User: A histidine on one helix of my target, a DUF2849 domain-containing protein from a Rhodospirillaceae bacterium, sits among the heavy-chain loops of an antibody Fv. How is the rest of the site held?

Target: MSIRTSRIPAENTAQAITANRLSDGSVIYLTAKDNWSERIEDCQSAPDPQAAKVLLHQAQRHAANGHVVGPYLFKIEHENGTPVALGRREIIRTRGPSVGTDLKRPI

Starting Fv: VH: QVQLQQPGADLVRPGVSVKLSCKASGYDFAYSVMNWVKQRPGQGLEWIGMIFPLEDIIRLSQKFKDKATLTVDKSSSTAYMQLSSPTSEDSAVYYCARSLSFRSGFDYWGQGTLVTVSA VL: DIVLTQSPASLTVSLGQRATISCRASKSVKYVINTYLEWYQQKPGQPPKLLIYRASKLDSGIPARFSGSGSRTDFTLTINPVEADDVATYYCQQTVSSPPTFGGGTKLEIK

Predicted starting complex, target first:
């Protein structure tokens, strides 16, 4: 079997959608049922760019309908059995005001 | 309420292309994916392809790339699948089915169109 | 393409009993945080109907007597208790890779 790394998605990395809830500013994630959850574990992820584009369009429709603010794609991975966001901004967002000290990546 | 309406049957002469329709209602047609599935009598389910209407992004099964053409008319919320050069192998029920994304299950199905290619 | 192998091909159960249907994938259907495995019910003369998505989540309106379990490659649909309305063929589907593929089906009959 031939492996072509430039055409195979990186293992353990996908894209998902985050936004803020308009009503209270909470960090939220787009789910597989076209609704939103405050838990990153519930997000629908896209393993390829076309799937990610479809998710982004769905999220932008929610923003146009006035339910969420600032939807965008972020990279997500599965580290040591738990989903984690990639990037400092996204790590900070997953912690929320009351999450505390369970950090997976440096700020 | 989500509904996908398909004609019940279509009798097709061999070699004459046929265009199957699937009229959607009850959701924002442009922002969900439409899938097409073949089922021969007494057989299992076979995915043909999918289309995202907003941008006409299409994925086709390799088996069907030269057989099926997927299009949409967003103004009428209607998806189409054209079968080129039909043979008896193309006699089957053809379903349209919605998914919320390219990697989601098919949550609403049409009643199917029975295509019969006369010998 | 990912091959889904369902077993048994058919089963007959009595009303009120438990039915268990297996689906085995040739490759993991889990990618990063999602498990891309669906279950459908197809009654005679009708289109398929989504029962379970993401391996274990009930679709809206599906009775709690249906449940899905499993991980990565080995999955189970359980119907408990079986009712007369459950006479159907059941299909698993993966959506983790293109093309999405279906299992061969399992026919459920009532004694």
């Amino acid at each position: 079997m031939s492996i072509r790394t430039s055409r195979i998605p990186a293992e353990n990395t996908a894209q998902a959608i985050t936004a803020n809830r308009l009503s209270d500013g909470s960090v939220i994630y787009l789910t597989a049922k076209d609704n939103w959850s405050e838990r990153i574990e519930d997000c629908q992820s896209a393993p390829d760019p076309q799937a990610a584009k479809v998710l982004l369009h769905q999220a932008q429709r929610h923003a146009a309908n006035g339910h969420v603010v600032g939807p965008y794609l972020f990279k997500i991975e599965h580290e040591n059995g738990t989903p984690v966001a990639l990037g400092r901004r996204e790590i900070i967002r997953t912690r929320g005001p009351s999450v505390g000290t369970d950090l997976k990546r440096p700020i | 309420q989500v509904q996908l309406q398909q004609p019940g049957a279509d009798l097709v002469r061999p070699g004459v292309s046929v265009k199957l329709s699937c009229k959607a209602s009850g959701y924002d047609f442009a922002y969900s994916v439409m899938n097409w599935v073949k089922q021969r009598p007494g057989q299992g389910l076979e995915w043909i392809g999918m289309i995202f209407p907003l941008e006409d992004i299409i994925r086709l099964s390799q088996k069907f790339k030269d057989k099926a053409t997927l299009t949409v008319d967003k103004s009428s919320s209607t998806a189409y699948m054209q079968l080129s050069s039909p043979t008896s192998e193309d006699s089957a029920v053809y379903y349209c089915a919605r998914s919320l994304s390219f990697r989601s299950g098919f949550d609403y199905w049409g009643q199917g169109t029975l295509v019969t290619v006369s010998a | 393409d990912i091959v889904l192998t369902q077993s048994p091909a058919s089963l007959t159960v009595s009303l009120g009993q438990r039915a268990t249907i297996s689906c085995r994938a040739s490759k993991s259907v889990k990618y990063v945080i999602n498990t891309y495995l669906e279950w459908y019910q197809q009654k005679p003369g009708q289109p398929p109907k989504l029962l379970i998505y993401r391996a274990s989540k009930l679709d809206s309106g599906i009775p709690a007597r249906f449940s899905g379990s499993g991980s990565r490659t080995d999955f189970t649909l359980t119907i408990n208790p079986v009712e007369a309305d459950d006479v159907a063929t059941y299909y698993c589907q993966q959506t983790v890779s293109s093309p999405p593929t279906f299992g061969g089906g399992t026919k459920l009959e009532i004694k």

Advisor: That histidine, target H57, meets heavy-chain (HC) loops CDR-H1 and CDR-H2, while CDR-H3 reaches the start of the same helix. The light chain (LC) lays CDR-L1 over target S45 and nearby strands. Numbering is sequential along each chain. Structures and outcomes here are all computed, with a prediction rather than an experiment settling each verdict.

User: What does HC D28→W/HC Y31→D/LC Y36→Q do?

Advisor: It underperforms the start badly in silico. Originally, HC D28 and Y31 lie against target R61, Y31 also meets target H57 and Q58, and LC Y36 hydrogen-bonds to target S45. The mutant cannot be placed reliably, and no single mutation can be blamed.

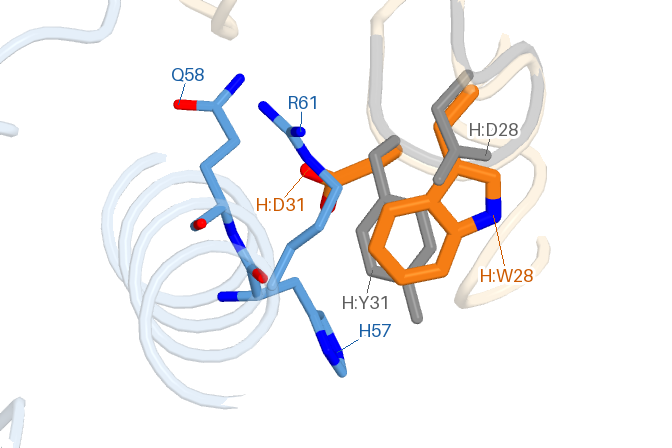
HC Y31→D/HC D28→W overlaid on the earlier pose near target H57, Q58 and R61, with old side chains gray, new ones orange and target residues blue. Dashes in these pictures mark polar contacts in a single prediction; the text counts only contacts that most of the models share.

User: And HC S32→Y?

Advisor: Predicted binding is sharply reduced. This CDR-H1 serine has no steady target contact, and the mutant's placement is uncertain. Lost contacts don't explain it, though tyrosine may be too bulky here.

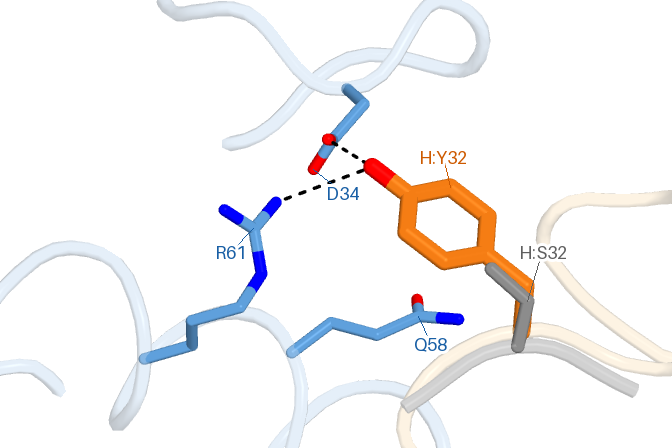
HC S32→Y with target D34, Q58 and R61.

User: How about LC I33→E/LC D59→E/LC S60→Y?

Advisor: A large predicted loss. LC I33 originally nestles against target C43, S45, I76 and P83, LC D59 pairs with target K33, and LC S60 has no regular partner. No dependable pose emerges. Putting charge into the isoleucine's largely nonpolar patch is a plausible cause, but it isn't isolated.

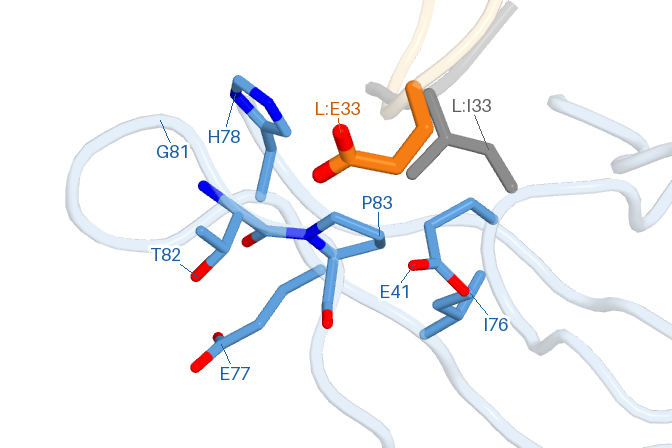
LC I33→E overlaid on the earlier pose near target E41, I76 and P83.

User: What happens with LC Y53→D?

Advisor: The modelled interaction gets much weaker. This framework tyrosine rests on target A32 and K33. Aspartate forms a salt bridge to that lysine instead, while LC V32 loses target N12, T13 and A14. The charge pair apparently cannot replace the ring's packing, even with a new hydrogen bond from HC S101 to target Q44.

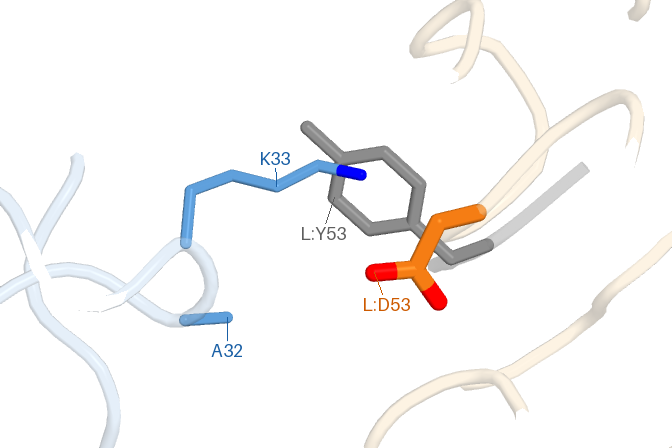
LC Y53→D with target A32 and K33.

User: And HC R59→H/HC R103→E/LC N34→Y?

Advisor: Predicted binding falls steeply. Both arginines originally form salt bridges with target D48, and LC N34 hydrogen-bonds to target C43 and S45. The mutant has no trustworthy pose. Glutamate may repel target D48, but the three effects can't be separated.

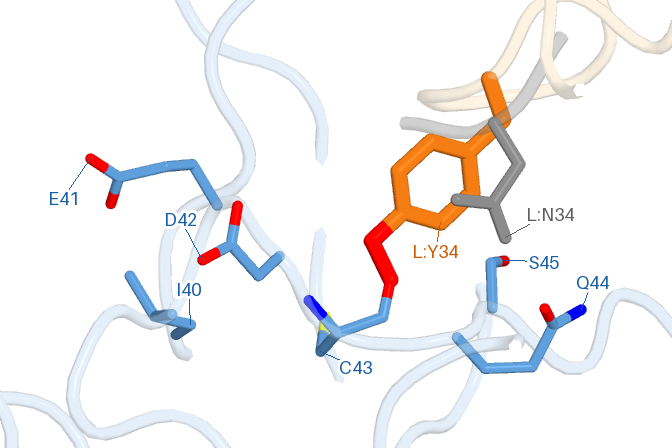
LC N34→Y with target C43, Q44 and S45.

User: What about LC K30→Q?

Advisor: Predicted binding is essentially unchanged. The lysine only grazes target H78 and glutamine finds no steady partner, suggesting a peripheral position. The start remains the best design so far.

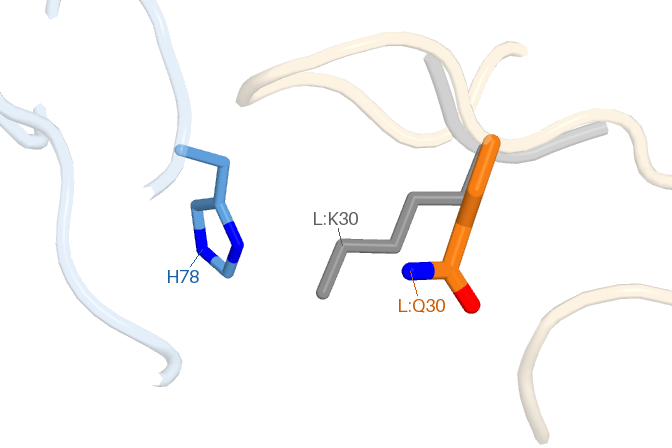
LC K30→Q with target H78.

User: How does HC Y31→T/HC F52→I/LC S60→A fare?

Advisor: It underperforms by a wide margin in silico. The original rings both lie against target H57, with HC F52 also covering target V54, whereas LC S60 has no lasting contact. Smaller side chains may cover the helix poorly, though the mutant's pose is too uncertain to tell.

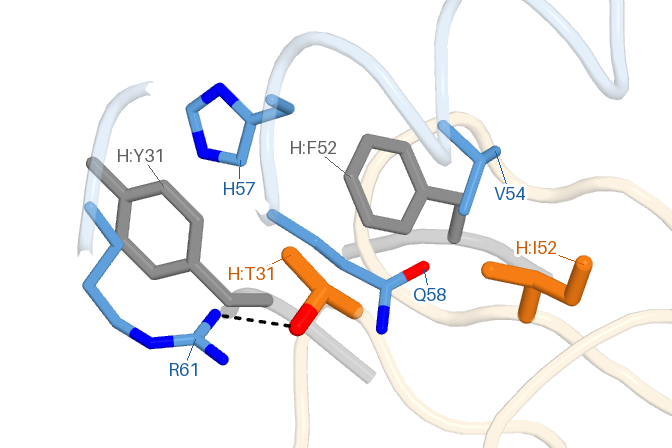
HC Y31→T/HC F52→I with target V54, H57, Q58 and R61.

User: And HC F52→L/HC L54→Q/HC S101→T?

Advisor: The predicted loss is large. HC F52 and L54 normally press against target H57, while HC S101 skims target Q44, V54, L55 and Q58. Poorer nonpolar packing is a reasonable guess, but there is no reliable mutant pose to support it.

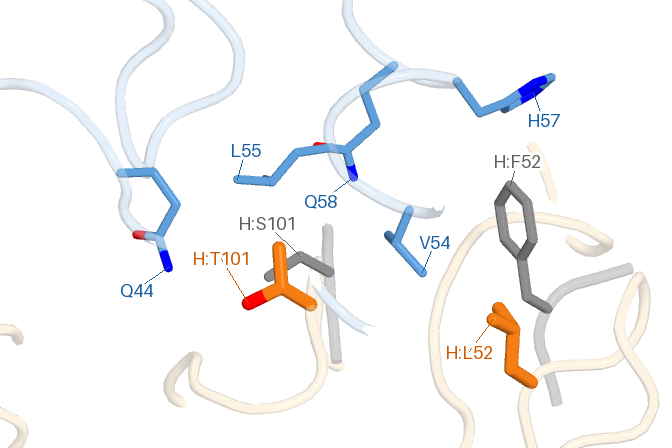
HC S101→T/HC F52→L with target Q44, V54, L55, H57 and Q58.

User: What does HC R103→Y do?

Advisor: It outperforms the start in silico. The CDR-H3 arginine touches target P47 and forms a salt bridge with D48. Tyrosine lies against target P47, D48 and A51 and hydrogen-bonds to that aspartate. Broader packing with a polar tip seems to outweigh the lost charge pair, along with packing lost by HC E55 on target H57 and LC Y31 on target A14. This becomes the best design so far.

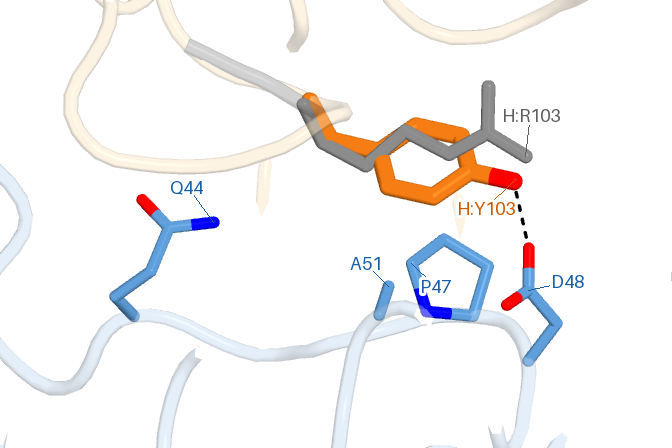
HC R103→Y with target P47, D48 and A51.

User: On that background, what about LC K57→N?

Advisor: The modelled interaction holds level. A faint CDR-L2 contact with target D42 disappears and LC V32 picks up target H78, apparently to little net effect. The mutation isn't kept.

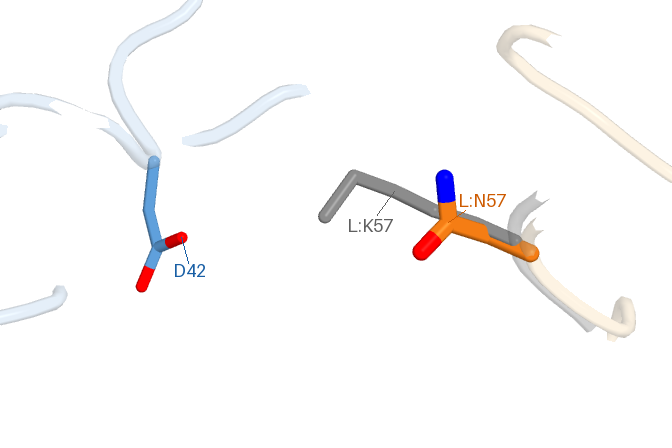
LC K57→N with target D42.

User: And LC S60→N?

Advisor: There is no appreciable predicted change. Either side chain merely brushes target K33, so little seems at stake, and serine stays.

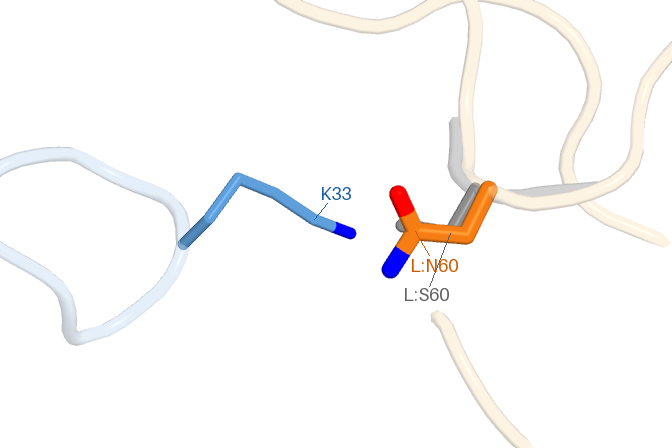
LC S60→N with target K33.

User: How about HC L54→G?

Advisor: Predicted binding is reduced. Leucine leans on target H57, which glycine hardly reaches, and neighbouring HC E55 loses its salt bridge to target K53. Leucine may both cover the histidine and steady CDR-H2, and it is retained.

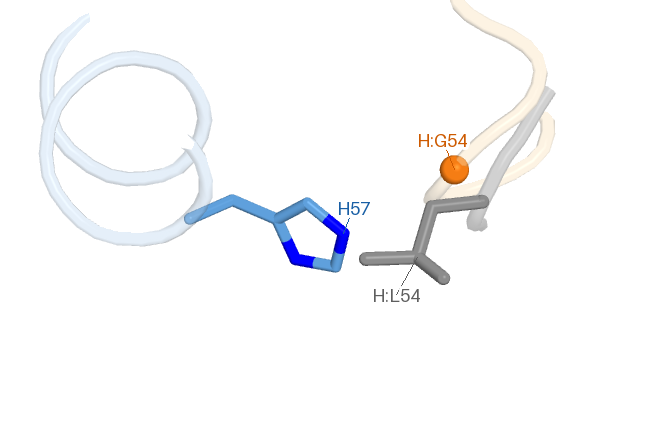
HC L54→G with target H57.

User: What happens with LC Y31→G?

Advisor: It roughly matches the best design so far in silico. Tyrosine's hydrogen bond to the target T13 backbone and its packing on target P47 vanish, as does some bonding from LC N34 and Y36 to target S45. New contacts may compensate: HC E55 with target H57, HC Y103 with target Q44, and LC V32 with target H78. The mutation isn't carried forward.

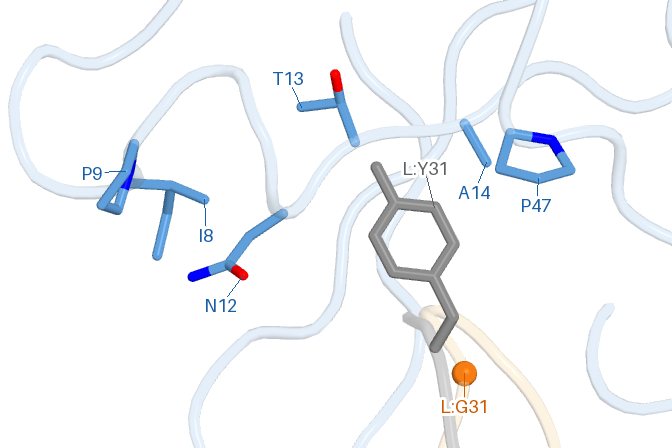
LC Y31→G with target T13, A14 and P47.

User: And HC Y31→E/HC F52→L/LC V32→L?

Advisor: The modelled interaction gets weaker. HC E31 trades ring packing for a salt bridge to target R61, but sits near the like-charged target D34. HC L52 loses target H57 and scarcely reaches V54. LC L32 keeps target A14 and adds H78, yet gives up N12, T13, I76 and E77. Any of these could contribute, and none is kept.

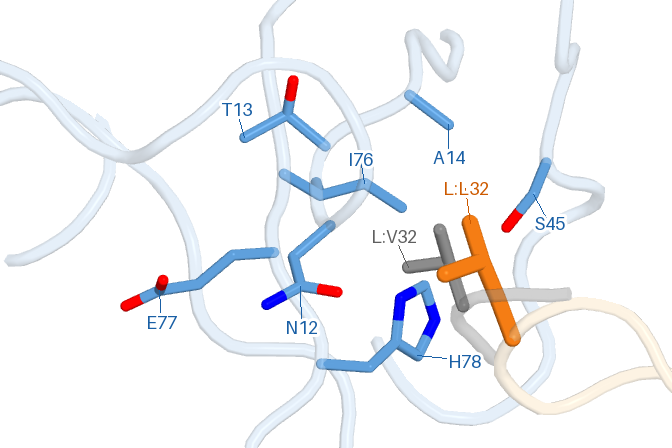
LC V32→L with target N12, T13, A14, I76, E77 and H78.

User: What about LC Y36→F/LC D59→E/LC V96→L?

Advisor: A predicted gain. LC F36 gives up tyrosine's hydrogen bonds to target S45 and settles against target P47. In CDR-L3, LC L96 lightly touches that proline, where valine had no steady contact. LC E59 preserves the salt bridge to target K33, and HC E55 regains its packing on target H57. A more nonpolar surround may suit the proline, though no mutation can be credited alone. All three join the best design so far.

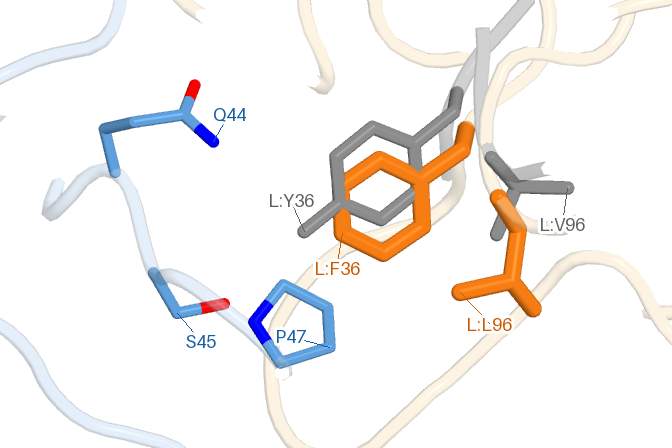
LC Y36→F/LC V96→L with target Q44, S45 and P47.

User: How does LC N34→S fare?

Advisor: It underperforms in silico. Asparagine hydrogen-bonds to the backbone of target C43 and S45 and to the S45 side chain. Serine keeps only the side-chain bond, and LC I33 shifts from target E41 to H78. Serine is probably too short to reach the backbone, and asparagine stays.

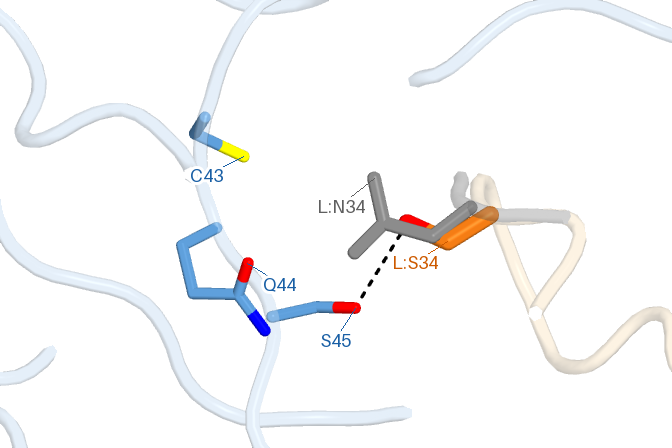
LC N34→S with target C43, Q44 and S45.

User: Which design is best overall, and what does this target want?

Advisor: The best carries HC R103→Y/LC Y36→F/LC D59→E/LC V96→L, with a confidently modelled interface and predicted binding much improved over the start.

Its sequence: VH: QVQLQQPGADLVRPGVSVKLSCKASGYDFAYSVMNWVKQRPGQGLEWIGMIFPLEDIIRLSQKFKDKATLTVDKSSSTAYMQLSSPTSEDSAVYYCARSLSFYSGFDYWGQGTLVTVSA VL: DIVLTQSPASLTVSLGQRATISCRASKSVKYVINTFLEWYQQKPGQPPKLLIYRASKLESGIPARFSGSGSRTDFTLTINPVEADDVATYYCQQTLSSPPTFGGGTKLEIK

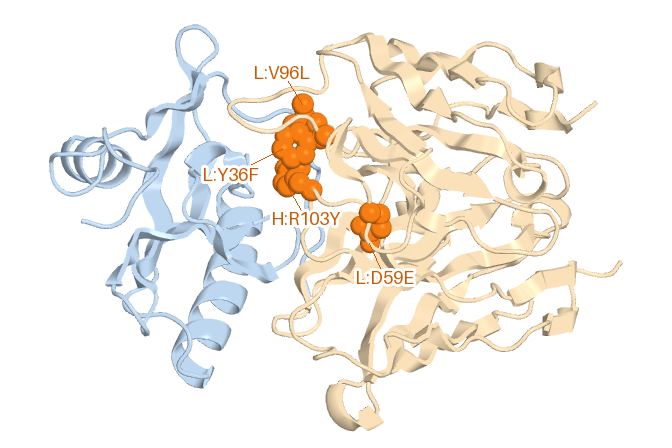
The whole final complex, with the target pale blue, the binder pale orange and side chains that differ from the start as orange spheres.

The predictions favor aromatic and nonpolar cover around target H57, from HC Y31, F52 and L54, although only the leucine is changed alone. Around target P47 they favor HC Y103, which packs while bonding to target D48, and LC F36 and L96, whose support comes as a set with LC E59. Target A32 and K33 appear to prefer the ring of LC Y53, and the backbone of target C43 suits the amide of LC N34. LC V32 and I33 supply further nonpolar packing, while HC E55, HC R59 and LC E59 pair with target K53, D48 and K33, respectively.

LC K30, Y31, K57 and S60 each tolerate a replacement without predicted benefit. The predictions argue against a bulky ring at HC S32, shortening HC L54 or LC N34, and giving up a well-packed ring just to make a salt bridge.